Mutations in an antibody Fv directed at an Actinomycetes response regulator

The target is a response regulator transcription factor from Actinomycetes, possibly a single domain of it: MAITSGYRRDPGPTPVAGGIHPRSDAEALTERELDGLRLIGRGATNTEIGQELYISEGTVKTHVGRIFSKLGLRDRAAAVVFAFDHGLVRPES

The starting Fv, numbered sequentially along each chain, is: VH: QVQLKESGPGLVAPSQSLSITCTVSGFSLTEAIVHWVRQPPGKGLEWLGMMVVGGSAYYNSALKSRLSISKDNSKSQVFLKMNSLQTDDTAMYYCASWLEGSPPALNYWGQGTSVTVSS VL: DIVMTQSPSSLAMSVGQKVTMNCKSSQSLFLYLYEQYALAWYQQKPGQSPKLLIYFASTRESGVPDRFIGSGSGTDFTLTISSVEAEDLADYFCQQGFSYTSTFGGGTKVEIK

Predicted starting complex, target first:
């Protein structure tokens, strides 16, 4: 799996451009998908994600599906673990 | 450079429908989040609804059954429809917006269009 | 819906005096991606459309004079005009942009003596 190297874990700035690359032949997460993944990692519901990103819950579900597909994640719990492991979120708000 | 301009009927009879058009210039409507806000004479601002990216709309809970927001991206127009007007729907009607990716605050406002509901 | 409560409803001040008005939300307005509060302040002068003054609770919009100061966190927010001028005669509104169903506060009317 191709993961962006040098990505750091902290409560500070938003993740840098360049995304996360789960495989060499896989499409990188868009900036919007990365935002969604950060919010998933903070435990946000689809409603909460939609409100912060100003997109519908239906669009959120589509984005979540693309995130899981691009990163090879089986469910939301795996996505939360992934976000923490790659420094997209920290343990407390 | 960015402009929003409302166009509406001015005078409407009770029980009829209101249709207002917001014409947007200076940015793409596909990237804009557009809100509708009204202000009865001498009163405060009342949020009516908004359209998120992708075209879904959300409405003031008290007015939801009477409101419809739609848009035509190719014409740079956003539409507000309100059914079953009564005299207390008399107000100035504004469209306002921000661009996706910007802080969520209404930094662009139209001049407003006055709507009077009277027999 | 998130209830926004403003106080006072009105006040009158002489030029040069400090004006303070408050806005309270019924829940937190914190946006995780921005690490900021979805709270905005608007000025509406007589006969005009509202104008954005402050976003993210404390950030001035471009072109807004330094005398306009937004502050607060959590659910309690304040707009201060440090030394009021005659042109500041207006209604002032706070607004939450946190939920799909946005809401305005009831407003504070500022009169200049």
């Amino acid at each position: 799996m191709a993961i962006t190297s040098g990505y750091r874990r902290d409560p500070g700035p938003t993740p840098v451009a360049g995304g996360i690359h789960p495989r060499s032949d896989a499409e990188a997460l868009t900036e919007r998908e990365l935002d969604g993944l950060r919010l998933i990692g903070r435990g946000a519901t689809n409603t909460e994600i939609g409100q912060e990103l100003y997109i519908s819950e239906g669009t959120v579900k589509t984005h979540v599906g693309r995130i899981f597909s691009k990163l090879g994640l089986r469910d939301r719990a795996a996505a939360v673990v992934f976000a923490f492991d790659h420094g997209l979120v920290r343990p407390e708000s | 450079q960015v402009q929003l301009k409302e166009s509406g009927p001015g005078l409407v009879a009770p029980s009829q429908s209101l249709s207002i058009t917001c014409t947007v210039s200076g940015f793409s409507l596909t990237e804009a989040i557009v809100h509708w806000v009204r202000q009865p004479p001498g009163k405060g601002l009342e949020w009516l609804g908004m359209m998120v990216v992708g075209g879904s709309a959300y409405y003031n809970s008290a007015l939801k059954s009477r409101l419809s927001i739609s848009k035509d991206n190719s014409k740079s127009q956003v539409f507000l429809k309100m059914n079953s007007l009564q005299t207390d729907d008399t107000a100035m009607y504004y469209c306002a917006s921000w661009l996706e990716g910007s802080p969520p605050a209404l930094n662009y406002w139209g001049q407003g269009t006055s709507v009077t509901v009277s027999s | 819906d998130i209830v926004m409560t403003q106080s006072p409803s009105s006040l009158a001040m002489s030029v040069g005096q400090k004006v303070t008005m408050n806005c309270k939300s019924s829940q937190s307005l914190f946006l995780y991606l921005y690490e900021q509060y979805a709270l905005a302040w608007y000025q509406q002068k007589p006969g005009q459309s509202p104008k954005l003054l402050i976003y993210f609770a404390s950030t001035r919009e471009s072109g807004v004079p330094d005398r306009f100061i937004g502050s607060g966190s959590g659910t309690d927010f304040t707009l201060t005009i440090s030394s009021v001028e005659a042109e500041d005669l207006a209604d002032y509104f706070c607004q939450q942009g946190f939920s799909y169903t946005s809401t305005f506060g009831g407003g504070t009317k500022v009169e200049i003596k």

All structures and binding effects described here are inferred by computation rather than observed in experiments.

Design 1. Light p.Tyr32Leu replaces a CDR-L1 tyrosine that rests against target Leu39 and Arg42 and makes a backbone hydrogen bond to target Glu52. We would expect this variant to bind more strongly than the starting sequence, and it becomes the parent sequence. Leucine keeps the bond, adds another to target Arg42, and trades Leu39 for Ala44, although neighboring light Leu33 stops packing against target Glu52. The smaller side chain may let the loop's backbone settle closer to Arg42.

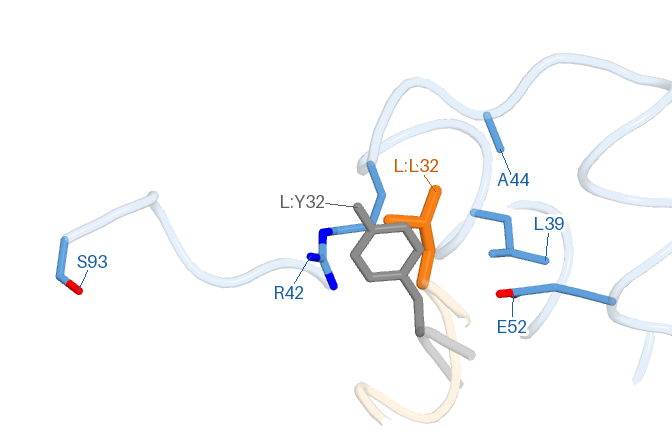
Light p.Tyr32Leu near target Leu39, Arg42, Ala44 and Glu52, with the old side chain gray, the new one orange and target residues blue. Only one of the repeated predictions is pictured each time, with dashes for its possible hydrogen bonds; the text goes by what most predictions agree on, which may be fewer bonds.

Design 2. Heavy p.Ile33Leu alters a CDR-H1 contact with target Tyr54, while heavy p.Tyr58Arg replaces a CDR-H2 residue that grazes target Ile55 and Ser56. Binding drops in the model, and the parent sequence stays. Leucine still meets Tyr54, but arginine finds no stable partner. The binder shifts, gaining backbone bonds to Tyr54 while light Tyr100 loses its bond to target Gln51. Either mutation could be responsible.

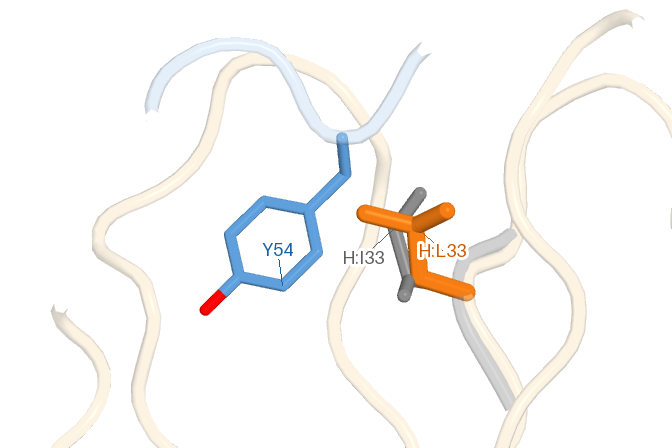
Heavy p.Ile33Leu beside target Tyr54, with the old binder laid onto the new pose.

Design 3. Heavy p.Ser56Leu and light p.Phe30Tyr change residues that skim target Ser56 and Glu52, respectively. Light p.Leu33Phe replaces a leucine that lies against target Asp35, Arg38 and Leu39 and bonds through its backbone to Glu52. With these included, the binder is predicted to fall far below the parent sequence, which is retained. The complex cannot be modelled reliably. A phenyl ring may be too bulky against that target helix, but the three effects cannot be separated.

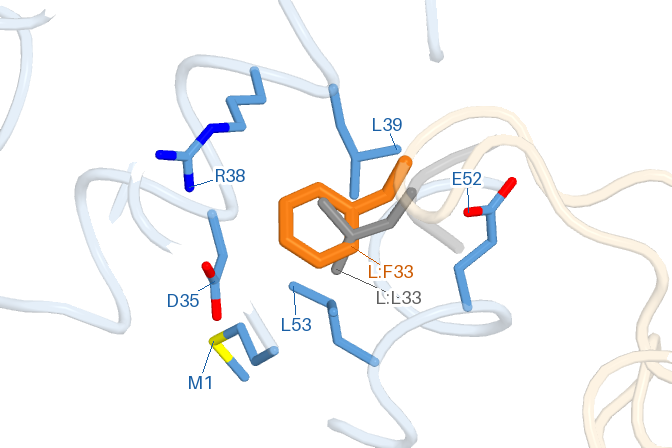
Light p.Leu33Phe with target Asp35, Arg38, Leu39, Glu52 and Leu53.

Design 4. Light p.Gln36Lys puts a positive charge at a CDR-L1 position with no lasting target contact. Predicted binding is essentially unchanged, and the mutation is not kept. Lysine also stays clear of the target, so its charge presumably has nothing to pair with.

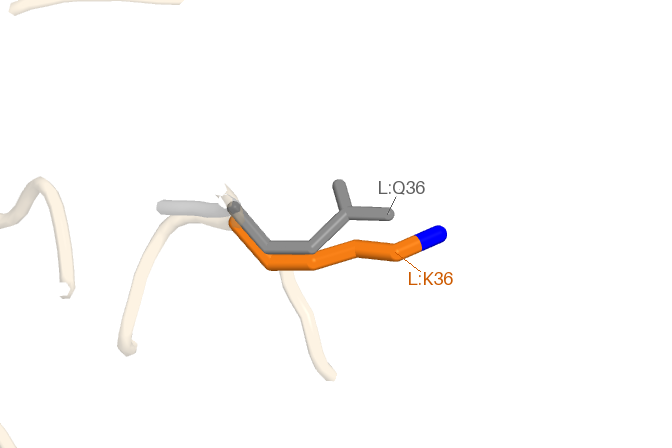
Light p.Gln36Lys, with no target residue close enough to draw.

Design 5. Heavy p.Val53Ile enlarges a CDR-H2 residue at the fringe of target Tyr54, and light p.Leu32Lys replaces the leucine beside target Arg42 and Ala44. The pair is harmful to modelled binding and is discarded. Isoleucine remains marginal, while lysine keeps both backbone bonds, reaches target Gly43 and forms a salt bridge with Glu48. Light Leu33 gains a bond to target Arg42, but light Tyr100 loses its bond to target Gln51. That loss, or the cost of placing lysine near an arginine, may outweigh the gains.

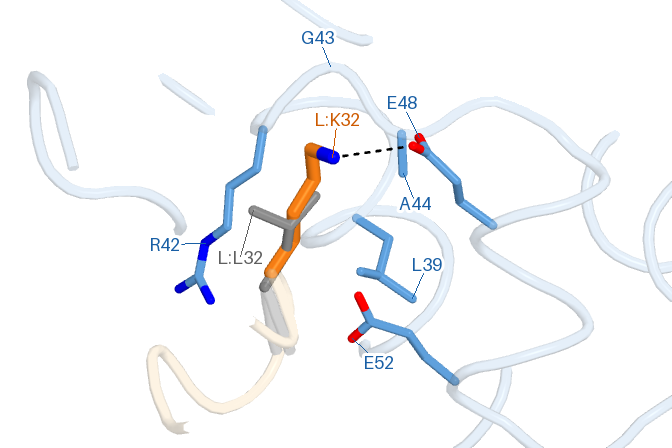
Light p.Leu32Lys among target Arg42, Gly43, Ala44, Glu48 and Glu52.

Design 6. Heavy p.Ile33Val and p.Pro104Ile change two residues that press on target Tyr54, and heavy p.Tyr58Ala removes the ring near target Ile55 and Ser56. Carrying these, the Fv is probably a much weaker binder, by prediction, and the parent sequence stands. No dependable binding arrangement emerges. Trimming two side chains while removing a CDR-H3 proline plausibly loosens the pocket around Tyr54.

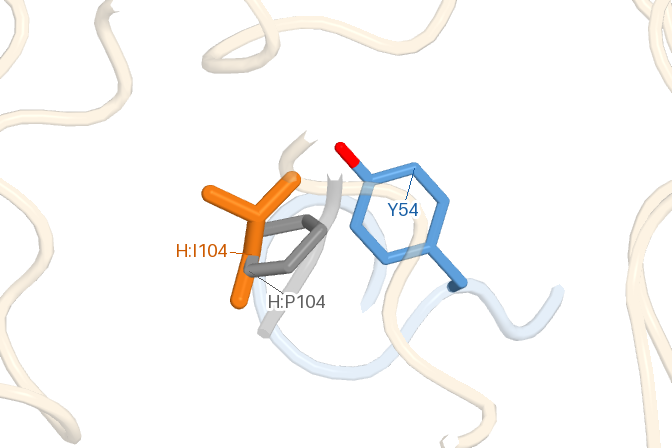
Heavy p.Pro104Ile beside target Tyr54, with the variant laid onto the earlier design's pose.

Design 7. In CDR-L3, light p.Gly97Leu adds a side chain where the backbone bonds to target Tyr54, and light p.Phe98Lys replaces a residue that brushes target Gln51. We would expect stronger binding than the parent sequence's, and both mutations are carried forward. The two positions keep their previous contacts, while the binder shifts and light Leu32 stops packing against target Arg42. These contacts do not explain the gain.

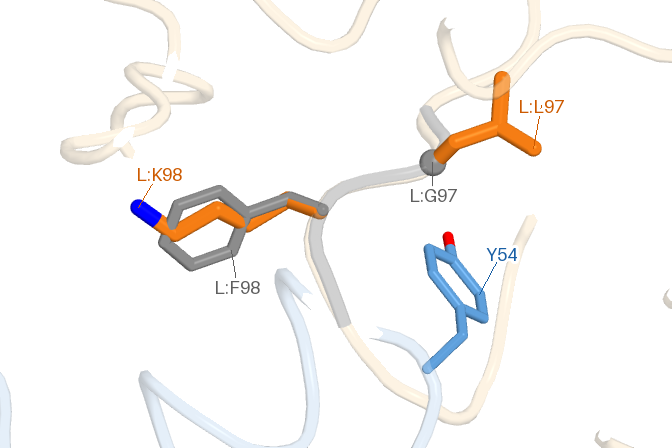
Light p.Gly97Leu and p.Phe98Lys near target Tyr54, with the old binder laid onto the new pose.

Design 8. Light p.Gln36Lys is introduced into the new parent sequence, where the glutamine still has no regular partner on the target. Binding holds steady in the model, so glutamine remains. Although the binder moves, lysine again makes no persistent contact, consistent with a position outside the interface.

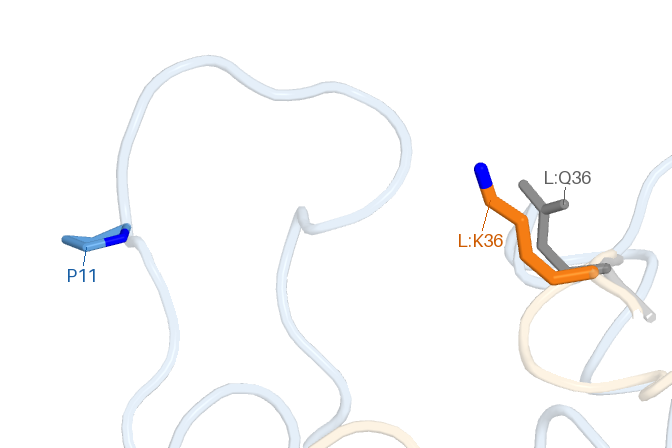
Light p.Gln36Lys with target Pro11.

Design 9. Heavy p.Glu100Gln neutralizes the CDR-H3 glutamate that forms a salt bridge with target Arg32. With this mutation, the binder is expected to track the parent sequence closely, and it is not adopted. Glutamine lies against Arg32 and hydrogen bonds to the backbone of target Leu53. Its amide can donate a hydrogen bond, which may compensate for the lost charge pair.

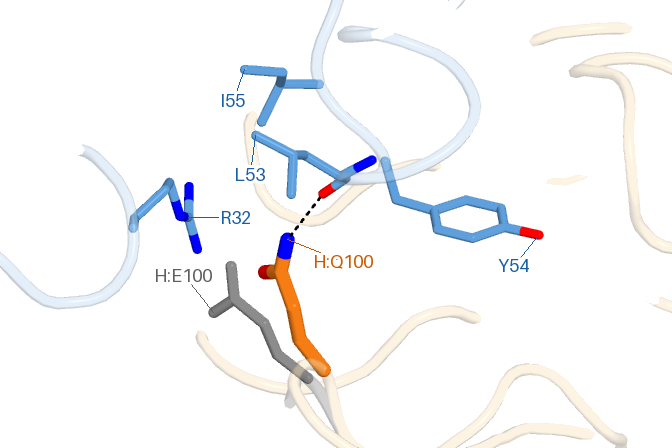
Heavy p.Glu100Gln with target Arg32, Leu53, Tyr54 and Ile55.

Design 10. Heavy p.Trp98Phe shrinks a CDR-H3 ring that contacts target Tyr54, and light p.Leu97Gly restores glycine at a position whose backbone bonds to that tyrosine. Computed binding is about the same, leaving the parent sequence in place. Both interactions survive. Unless the two effects cancel, a single ring suffices at heavy 98 and the side chain at light 97 matters little.

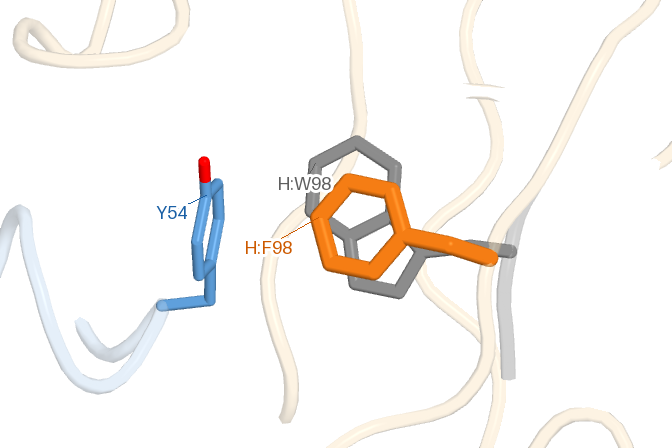
Heavy p.Trp98Phe beside target Tyr54.

Design 11. Light p.Ser99Thr alters a CDR-L3 residue in glancing contact with target Gln51 and Tyr54. Light p.Tyr100Asn replaces a tyrosine that covers target Gly50 and Gln51 and hydrogen bonds to Gln51 and the Ile55 backbone. Together they are detrimental to predicted binding, and neither is kept. Threonine only grazes Gln51, and asparagine retains just the packing against it. The binder shifts, and heavy Pro104 leaves target Tyr54. Asparagine is probably too short to span the tyrosine's contacts.

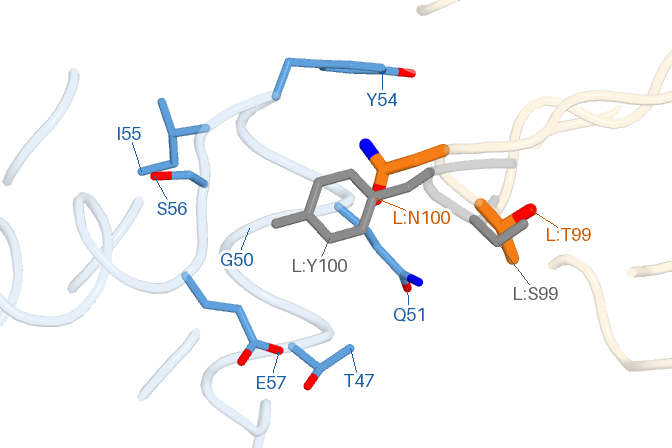
Light p.Tyr100Asn and p.Ser99Thr near target Gly50, Gln51, Tyr54 and Ile55.

Design 12. Heavy p.Val53Ala trims a residue now without firm target contact, heavy p.Trp98Phe reduces the ring against target Tyr54, and light p.Tyr34Lys replaces a CDR-L1 residue that skims target Glu52. The model makes this a stronger binder, and it becomes the parent sequence. Alanine stays uninvolved and phenylalanine keeps its contact. Lysine makes a backbone hydrogen bond to Glu52, against which light Leu33 packs once more. A closer grip on Glu52 is a plausible cause, though no mutation is isolated.

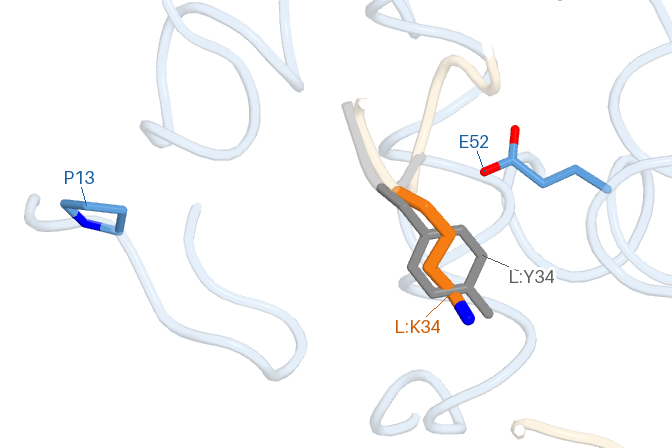
Light p.Tyr34Lys with target Glu52 and Pro13.

Design 13. Heavy p.Ile33Leu reshapes a contact with target Tyr54, light p.Ser99Ala changes a residue at the edge of target Gln51, and light p.Tyr100Val replaces the tyrosine bonded to target Gln51 and Ile55. We would expect far weaker binding, so the parent sequence is retained. Leucine and alanine keep their predecessors' contacts, but valine loses both hydrogen bonds and target Gly50, and heavy Pro104 again leaves target Tyr54. The resemblance to design 11 suggests that the tyrosine's length and hydroxyl matter.

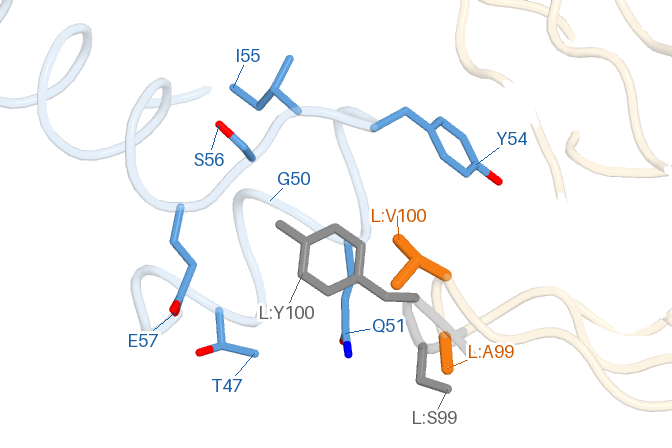
Light p.Tyr100Val and p.Ser99Ala near target Gly50, Gln51, Tyr54 and Ile55.

Design 14. Light p.Ser99Lys lengthens the side chain that brushes target Gln51. Binding holds level in the model, and serine stays. Lysine lies more fully against Gln51, to no evident benefit. This tolerance points to light Tyr100 as the likelier source of the losses in designs 11 and 13.

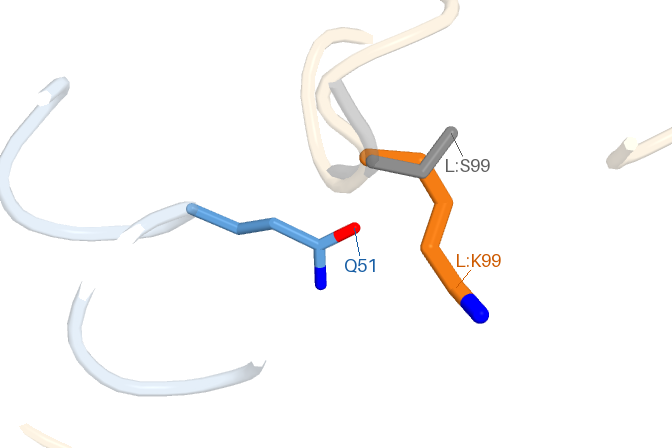
Light p.Ser99Lys beside target Gln51.

Design 15. Heavy p.Ser56Arg and p.Tyr58Arg replace residues bordering target Ser56 and, for the tyrosine, Ile55. Light p.Phe30Val shrinks a CDR-L1 residue that grazes target Arg42. With these included, the binder is predicted to underperform the parent sequence by a wide margin, and they are dropped. Heavy Arg56 contacts target Ser56, heavy Arg58 has no stable partner, and valine skims target Glu52. The binder shifts and light Tyr100 gains a bond to target Gly50, but light Leu33 and Lys34 lose their recent contacts with target Glu52. Either the paired charges or the missing phenyl ring may unsettle the fit.

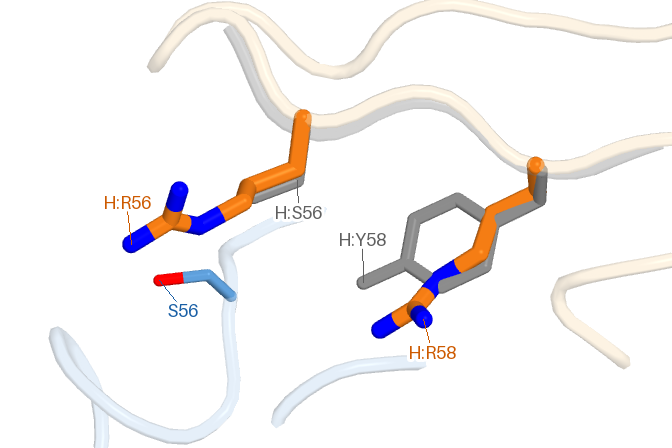
Heavy p.Tyr58Arg and p.Ser56Arg near target Ser56, with the old binder laid onto the new pose.

Design 12 is the best overall, with a confidently modelled interface and predicted binding far above the start. It carries heavy p.Val53Ala and p.Trp98Phe with light p.Tyr32Leu, p.Tyr34Lys, p.Gly97Leu and p.Phe98Lys.

Its sequence is: VH: QVQLKESGPGLVAPSQSLSITCTVSGFSLTEAIVHWVRQPPGKGLEWLGMMVAGGSAYYNSALKSRLSISKDNSKSQVFLKMNSLQTDDTAMYYCASFLEGSPPALNYWGQGTSVTVSS VL: DIVMTQSPSSLAMSVGQKVTMNCKSSQSLFLLLKEQYALAWYQQKPGQSPKLLIYFASTRESGVPDRFIGSGSGTDFTLTISSVEAEDLADYFCQQLKSYTSTFGGGTKVEIK

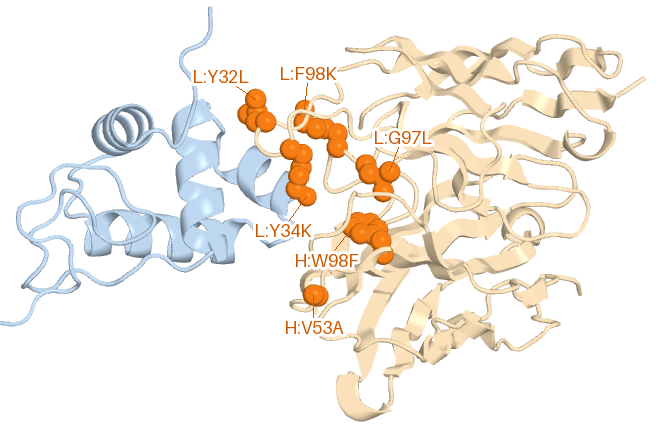
The whole final complex, with the target pale blue, the binder pale orange and side chains that differ from the start as orange spheres.

The predictions favor a hydrophobic pocket around target Tyr54, built from heavy Ile33, Met50, Val52, Pro104 and an aromatic residue at 98, with a backbone bond from light 97. They also favor tyrosine at light 100 to span target Gly50, Gln51 and Ile55. In CDR-L1, the preferred arrangement has leucines at light 31 to 33 and backbone bonds from light 32 to 34 to target Glu52. Light Glu35 pairs with target Arg42 and Arg90 in the best model, though it is never varied. Heavy 100 accepts glutamate or glutamine opposite target Arg32, and lysine at light 36 or 99 offers no predicted gain.

The predictions discourage short side chains at light 100. They also caution against lysine at light 32, a ring at light 33, and changes to light Phe30 or heavy Ile33, Ser56, Tyr58 and Pro104, although each of these is tested only alongside other mutations.